# Mutating a minibinder against 2,3-dihydro-2,3-dihydroxybenzoate synthetase

The target is 2,3-dihydro-2,3-dihydroxybenzoate synthetase from Rhodobacterales.

Target sequence: MTLTTTSTAPDRDWLSARLNSLLEDEGPIDPTESLIYYGLDSLRVMKLAAELNAHGIHVGFEDLAREPTLDAWTALIDARRDG

Starting binder sequence: SWLSEDTKQLIRYLERAIETFLRWMREGRAKDPKIVATIITLIIKGYIRLVRSIEEDREAELANN

The predicted pose of the binder on its target:
Amino acid sequence: MTLTTTSTAPDRDWLSARLNSLLEDEGPIDPTESLIYYGLDSLRVMKLAAELNAHGIHVGFEDLAREPTLDAWTALIDARRDG
Amino acid sequence: SWLSEDTKQLIRYLERAIETFLRWMREGRAKDPKIVATIITLIIKGYIRLVRSIEEDREAELANN
């Protein structure tokens, strides 16, 4: 087990908490449901993309928009993480 | 200007989302109609949020006058 990041490292738990904040929904997010159902819009996608890039995870609006679900974004983040 | 810094940032985000979509269309990358519809939906919802942010800024300005 090798931890190279702080408690703010973007992983599934970080993403879920961030989405609850961004989407104004305090309940659990269905990981297969479209985030558009939860109120996702392009502004939130752009903001999240910028935050992920700041943490070294290079994703664009188009990557996130392809399949806007918690599961898909978790997989994308995992695939693009350094290492 | 009576627009808040938050609203100004939303304008920039919306502009970037639209520019990205238009670039996709010009480059022929927007071939899947489901993905195109998803992007358009996200942009429309973003516009609605921007309008609300502008309304909130206007209300705040009126309350200060």

All structures and binding effects here are computed, and would take experiments to confirm.

## Step 1: G46L

Consider G46L, in the binder's second helix. Predicted affinity is lower than for the starting design, which remains the parent sequence. G46 just grazes target D41, S42 and L43, and the leucine variant cannot be placed reliably on the target. Glycine probably lets the helix approach more closely than a bulky side chain would.

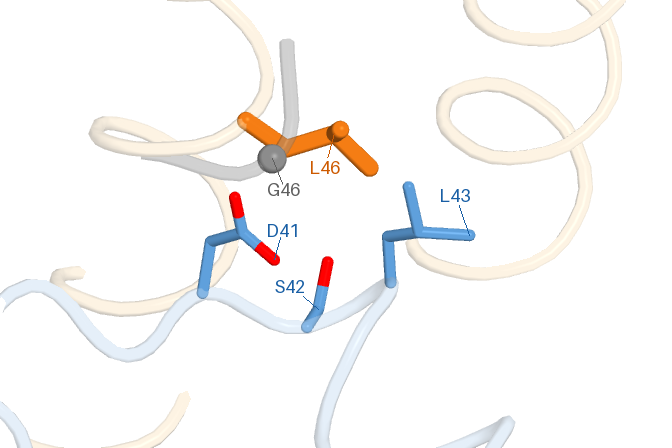
G46L beside target D41, S42 and L43, with the old residue in gray, the new one in orange and target residues in blue. Throughout, dashed lines are the polar contacts of just the one model drawn; the description keeps to bonds found in a majority of the models.

## Step 2: Y13L

Scoring Y13L suggests essentially unchanged binding, and the parent sequence stays. Y13, in the first helix, lies against target L43, M46 and K47, while leucine only brushes L43 and M46. The lost packing has little apparent cost, so the ring seems dispensable here.

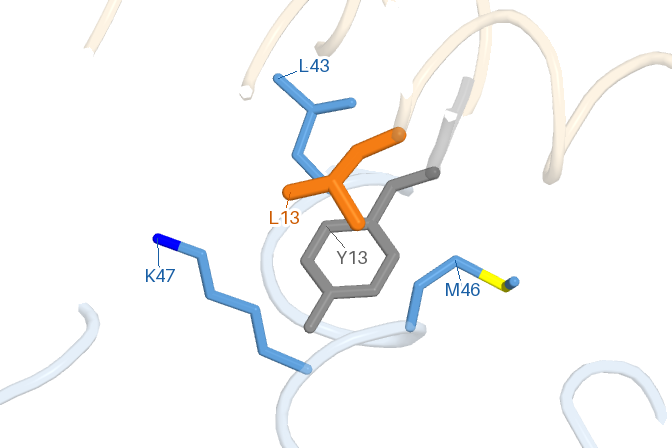
Y13L with target L43, M46 and K47.

## Step 3: A17P

Computationally, the binder carrying A17P binds comparably to the parent sequence, so alanine stays. A17, in the first helix, rests on target F61. Proline keeps that contact and adds target S42 and M46, while binder L42 loses its contact with target V45. The added packing may offset that loss and the strain proline usually puts on a helix.

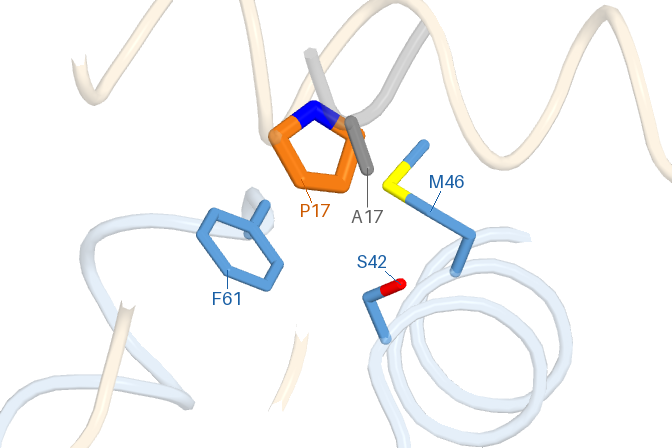
A17P with target S42, M46 and F61.

## Step 4: W24Y and K45I

Take W24Y and K45I together. Predicted affinity falls relative to the parent sequence, and neither is kept. W24 in the first helix originally contacts target E62, and K45 in the second contacts target I36 and D41. The variant has no dependable bound model. Removing a positive charge near target D41 could matter, but the two mutations cannot be separated here.

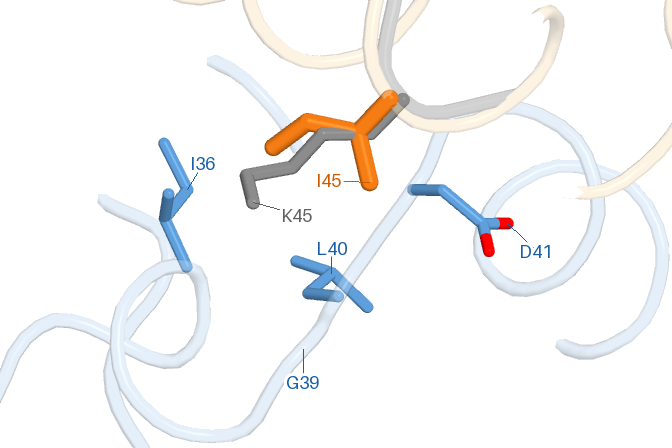
K45I with target I36, G39, L40 and D41.

## Step 5: K45A

Modelling K45A suggests about the same binding, and the parent sequence keeps its lysine. Alanine still touches target D41 but no longer reaches I36, and binder W24 comes away from target E62. Neither the length nor the charge of lysine appears essential, so charge loss alone is an unlikely explanation for step 4.

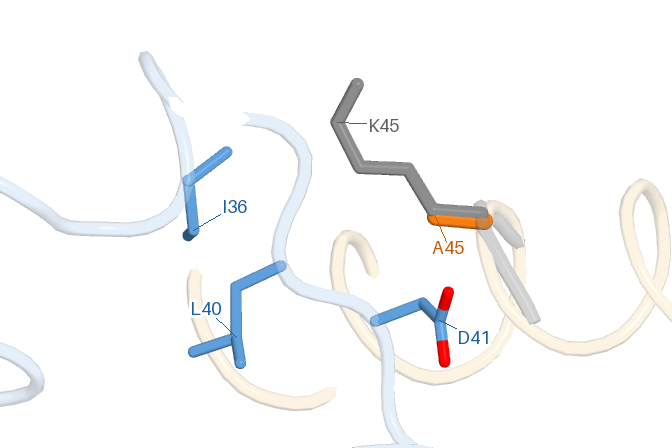
K45A with target I36, L40 and D41.

## Step 6: A17M

The binder carrying A17M is predicted to bind far less well than the parent sequence, and is dropped. Alanine fits against target F61, whereas methionine yields no reliable binding arrangement. Since compact proline is tolerated, the likely problem is too little room for a long side chain.

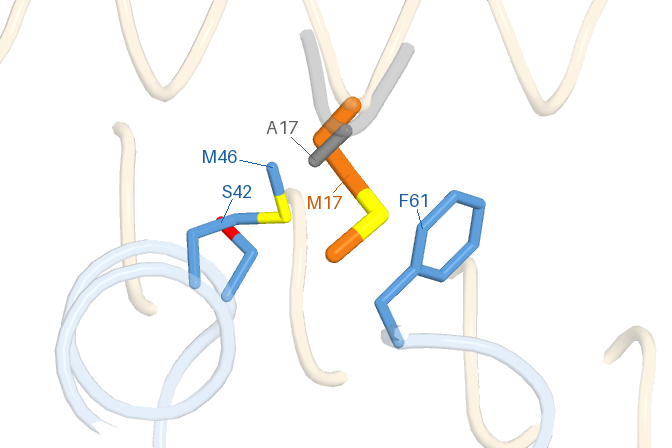
A17M with target S42, M46 and F61.

## Step 7: W24L and R49S

Consider W24L with R49S. Predicted affinity rises sharply, and this variant becomes the parent sequence. Leucine at binder position 24 contacts target E62, as tryptophan does. In the second helix, R49 lies against target L43 and R44, putting two positive charges close together. Serine gives up that packing and hydrogen bonds to target D41.

Trading repulsion for a short polar contact is a plausible source of the gain, although W24L may also contribute.

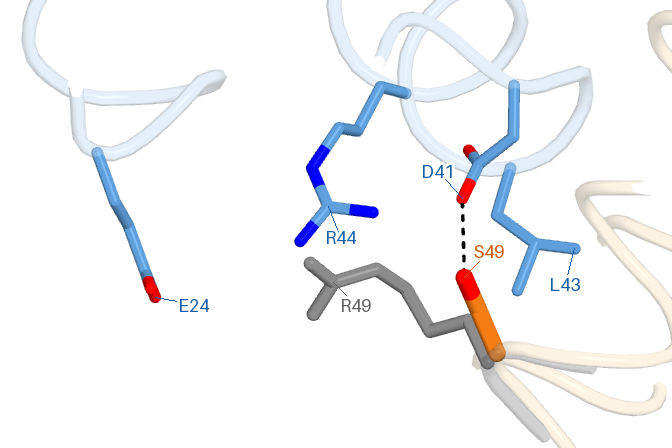
R49S with target E24, D41, L43 and R44.

## Step 8: L14F and I43L

Scoring L14F with I43L suggests much poorer binding, so both are discarded. Binder L14, in the first helix, sits against target L43, and binder I43, in the second, skims target S42. No trustworthy complex emerges for the variant. Both mutations preserve hydrophobic character, which points to a problem of shape at one or both sites.

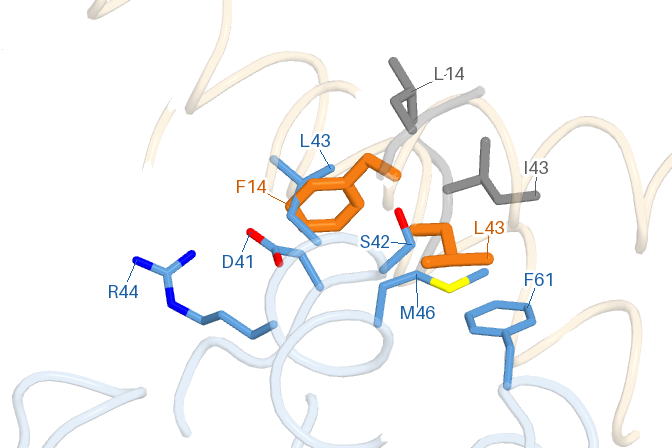
L14F and I43L laid onto the parent's pose, with target D41, S42, L43, R44, M46 and F61.

## Step 9: R16K and L24P

Computationally, the binder carrying R16K and L24P compares very unfavorably with the parent sequence, and neither first-helix mutation is kept. Lysine preserves arginine's contact with target M46. Proline retains little of leucine's contact with target E62, which gains a salt bridge to binder K31. Proline lacks the backbone NH that helical hydrogen bonding needs, making it the likelier culprit, though its effect is not isolated.

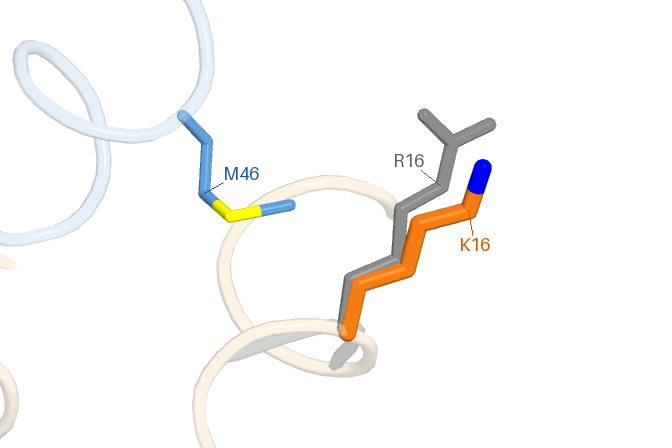
R16K with target M46.

## Step 10: L42E

Take L42E, in the second helix. Predicted affinity drops steeply, and leucine stays. L42 nestles among target I36, L40, D41, S42, V45, F61 and A65, and its backbone hydrogen bonds to target S42. The glutamate variant has no convincing placement, probably because burying a charge in this largely hydrophobic pocket, beside acidic D41, is too costly.

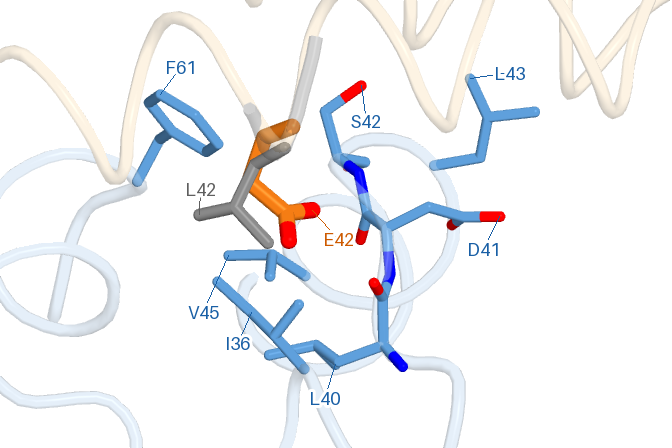
L42E laid onto the parent's pose, with target I36, L40, D41, S42, L43, V45 and F61.

## Step 11: L10P

Modelling L10P suggests poorer binding, and the parent sequence is retained. Both leucine and proline contact target L43, so the contacts do not explain the decline. Proline may disturb this part of the first helix.

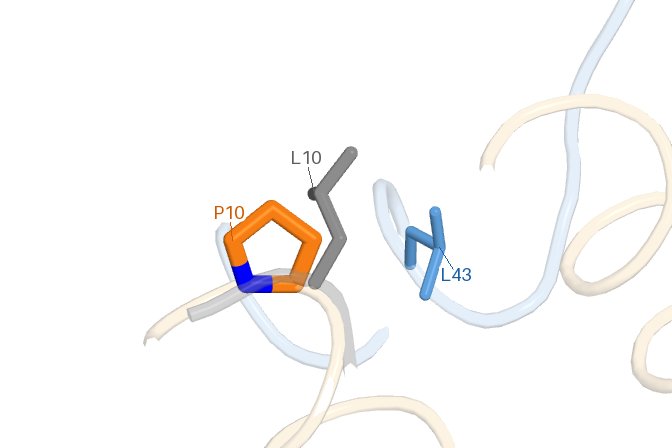
L10P with target L43.

## Step 12: I43Q

The binder carrying I43Q is computed to bind far more weakly than the parent sequence, and is set aside. Isoleucine only grazes target S42, and glutamine lightly touches S42 and F61. The larger changes are in the binder's first helix: L10 leaves target L43, and Y13 trades its packing against target M46 and K47 for a hydrogen bond to S42. Binder I43 may therefore help position the two helices, despite having little direct contact with the target.

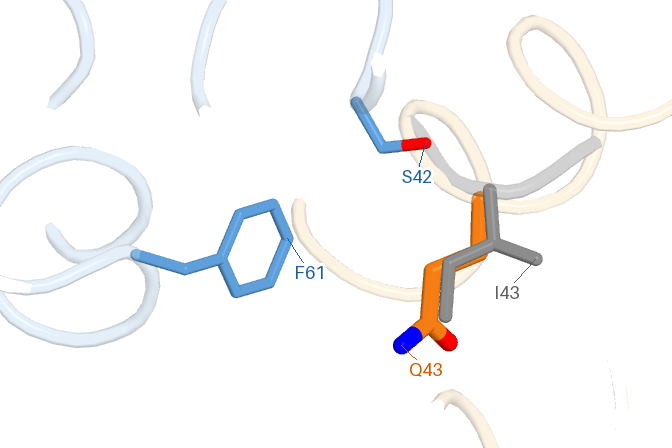
I43Q with target S42 and F61.

## Step 13: L10N

Consider L10N. Predicted affinity is higher, and the mutation joins the parent sequence. Asparagine lies against target L43 just as leucine does, with no new hydrogen bond to the target to account for the gain. A small polar side chain may simply suit this end of the interface.

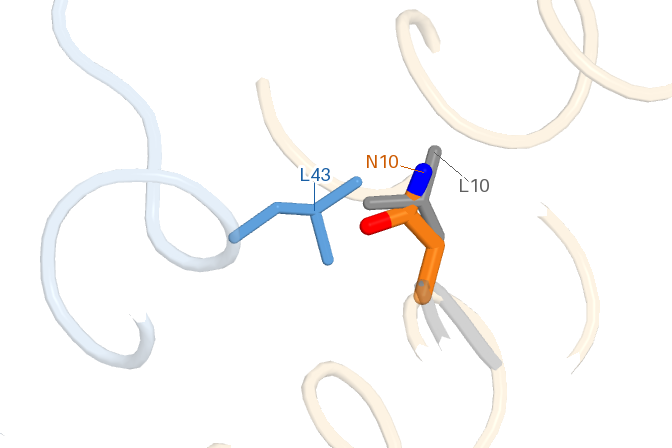
L10N with target L43.

## Step 14: N10I

Scoring N10I suggests much poorer binding, so asparagine stays. Contact with target L43 again persists and offers no explanation. Isoleucine branches close to the backbone and may fit awkwardly. With asparagine ahead of leucine, proline and isoleucine, a hydrophobic neighbor evidently need not call for a hydrophobic partner.

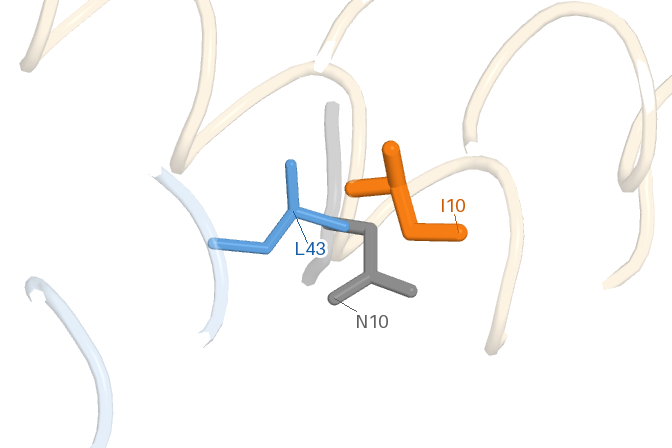
N10I with target L43.

## Step 15: I43L and S49R

Computationally, the binder carrying I43L and S49R binds far less favorably than the parent sequence, and both mutations are rejected. Arginine replaces serine's hydrogen bond to target D41 with a salt bridge, but also returns to target L43 and the like-charged R44. Leucine at binder position 43 rests on target F61 in place of isoleucine's light touch on S42. Meanwhile, binder A17 and T20 lose target F61, and binder Y13 loses target K47.

Charge repulsion and a displaced first helix could both contribute. I43L also features in step 8, but is not tested alone.

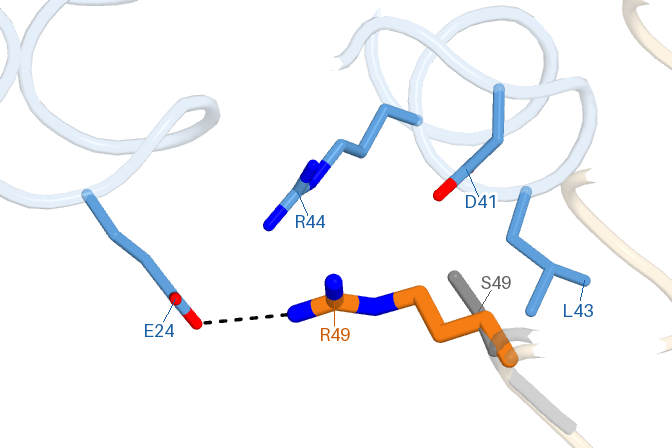
S49R with target E24, D41, L43 and R44.

## Step 16: K45P

Take K45P. Predicted affinity is greatly reduced, and lysine stays. Proline keeps contact with target D41 and loses I36, while binder R23 gains a salt bridge to target E62. Alanine loses the same I36 contact without penalty in step 5, albeit in an earlier parent sequence. The likelier cause is distortion of the second helix, one turn from binder L42.

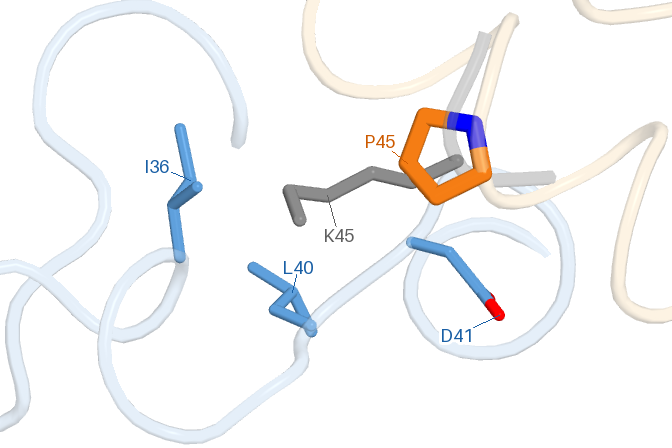
K45P with target I36, L40 and D41.

## Step 17: I35Y

Modelling I35Y suggests better binding, and it enters the parent sequence. Near the start of the second helix, isoleucine contacts target R66. Tyrosine keeps that contact, adds target A65 and hydrogen bonds to the backbone of target E62. A broad ring with a polar tip seems well suited to covering this patch while reaching a backbone partner.

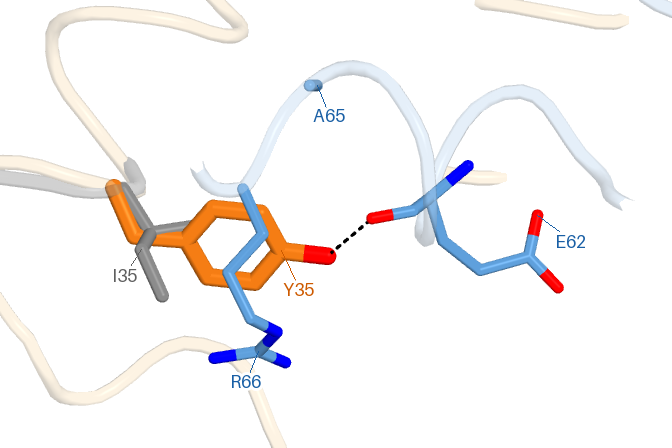
I35Y with target E62, A65 and R66.

## Step 18: Y13F and R23E

The binder carrying Y13F and R23E is predicted to bind comparably to the parent sequence, and neither mutation is adopted. Phenylalanine retains target M46 and K47 but loses L43. R23, in the first helix, only brushes target E62, and glutamate makes no consistent target contact. Both sites seem permissive, in line with step 2 for position 13, though opposing effects could cancel.

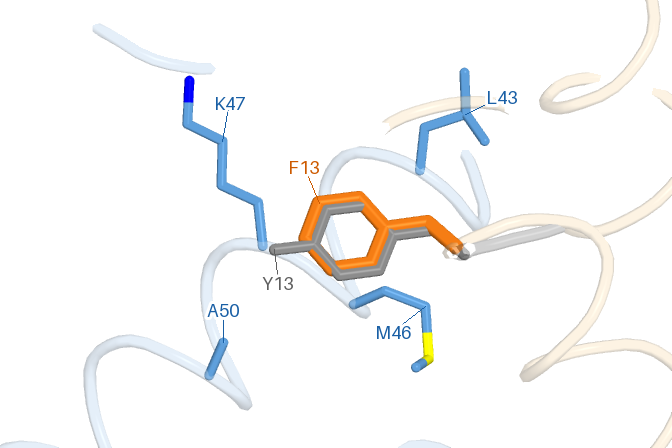
Y13F with target L43, M46, K47 and A50.

## What this target wants from a binder

The best design is the one from step 17. It carries L10N, W24L, I35Y and R49S, has a confidently modelled interface, and is predicted to bind far better than the start.

Final binder sequence: SWLSEDTKQNIRYLERAIETFLRLMREGRAKDPKYVATIITLIIKGYISLVRSIEEDREAELANN

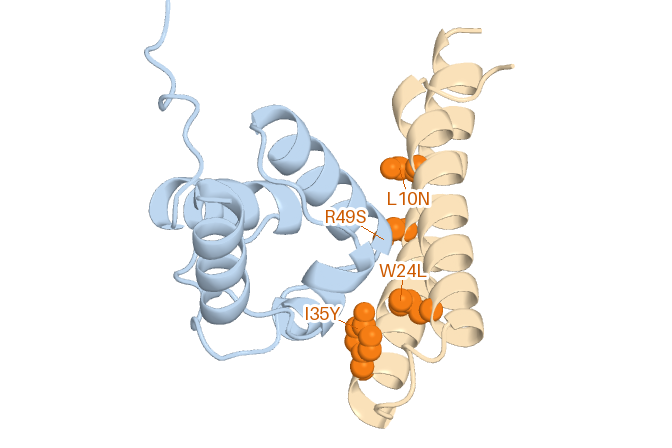
The final complex, with the target in pale blue, the binder in pale orange and side chains that differ from the start as orange spheres.

The predictions favor an interface built around binder L42, with its side chain in a hydrophobic pocket and its backbone bonded to target S42. Along the same helix, they favor tyrosine at 35 for packing and hydrogen bonding, isoleucine at 43 and glycine at 46. Serine at 49, bonded to target D41, does well when introduced with leucine at 24. Binder T38, I39 and T41 add contacts with target P68, F61 and I36, respectively, but their preferences are untested.

On the first helix, the predictions favor asparagine at 10 and a compact residue at 17, while 13 accepts other hydrophobic side chains. They argue against a buried charge at 42, glutamine at 43, bulk at 17 or 46, and probably a positive charge at 49 beside target R44. Proline is tolerated at binder position 17, but is best avoided at 10, at 45 and probably at 24.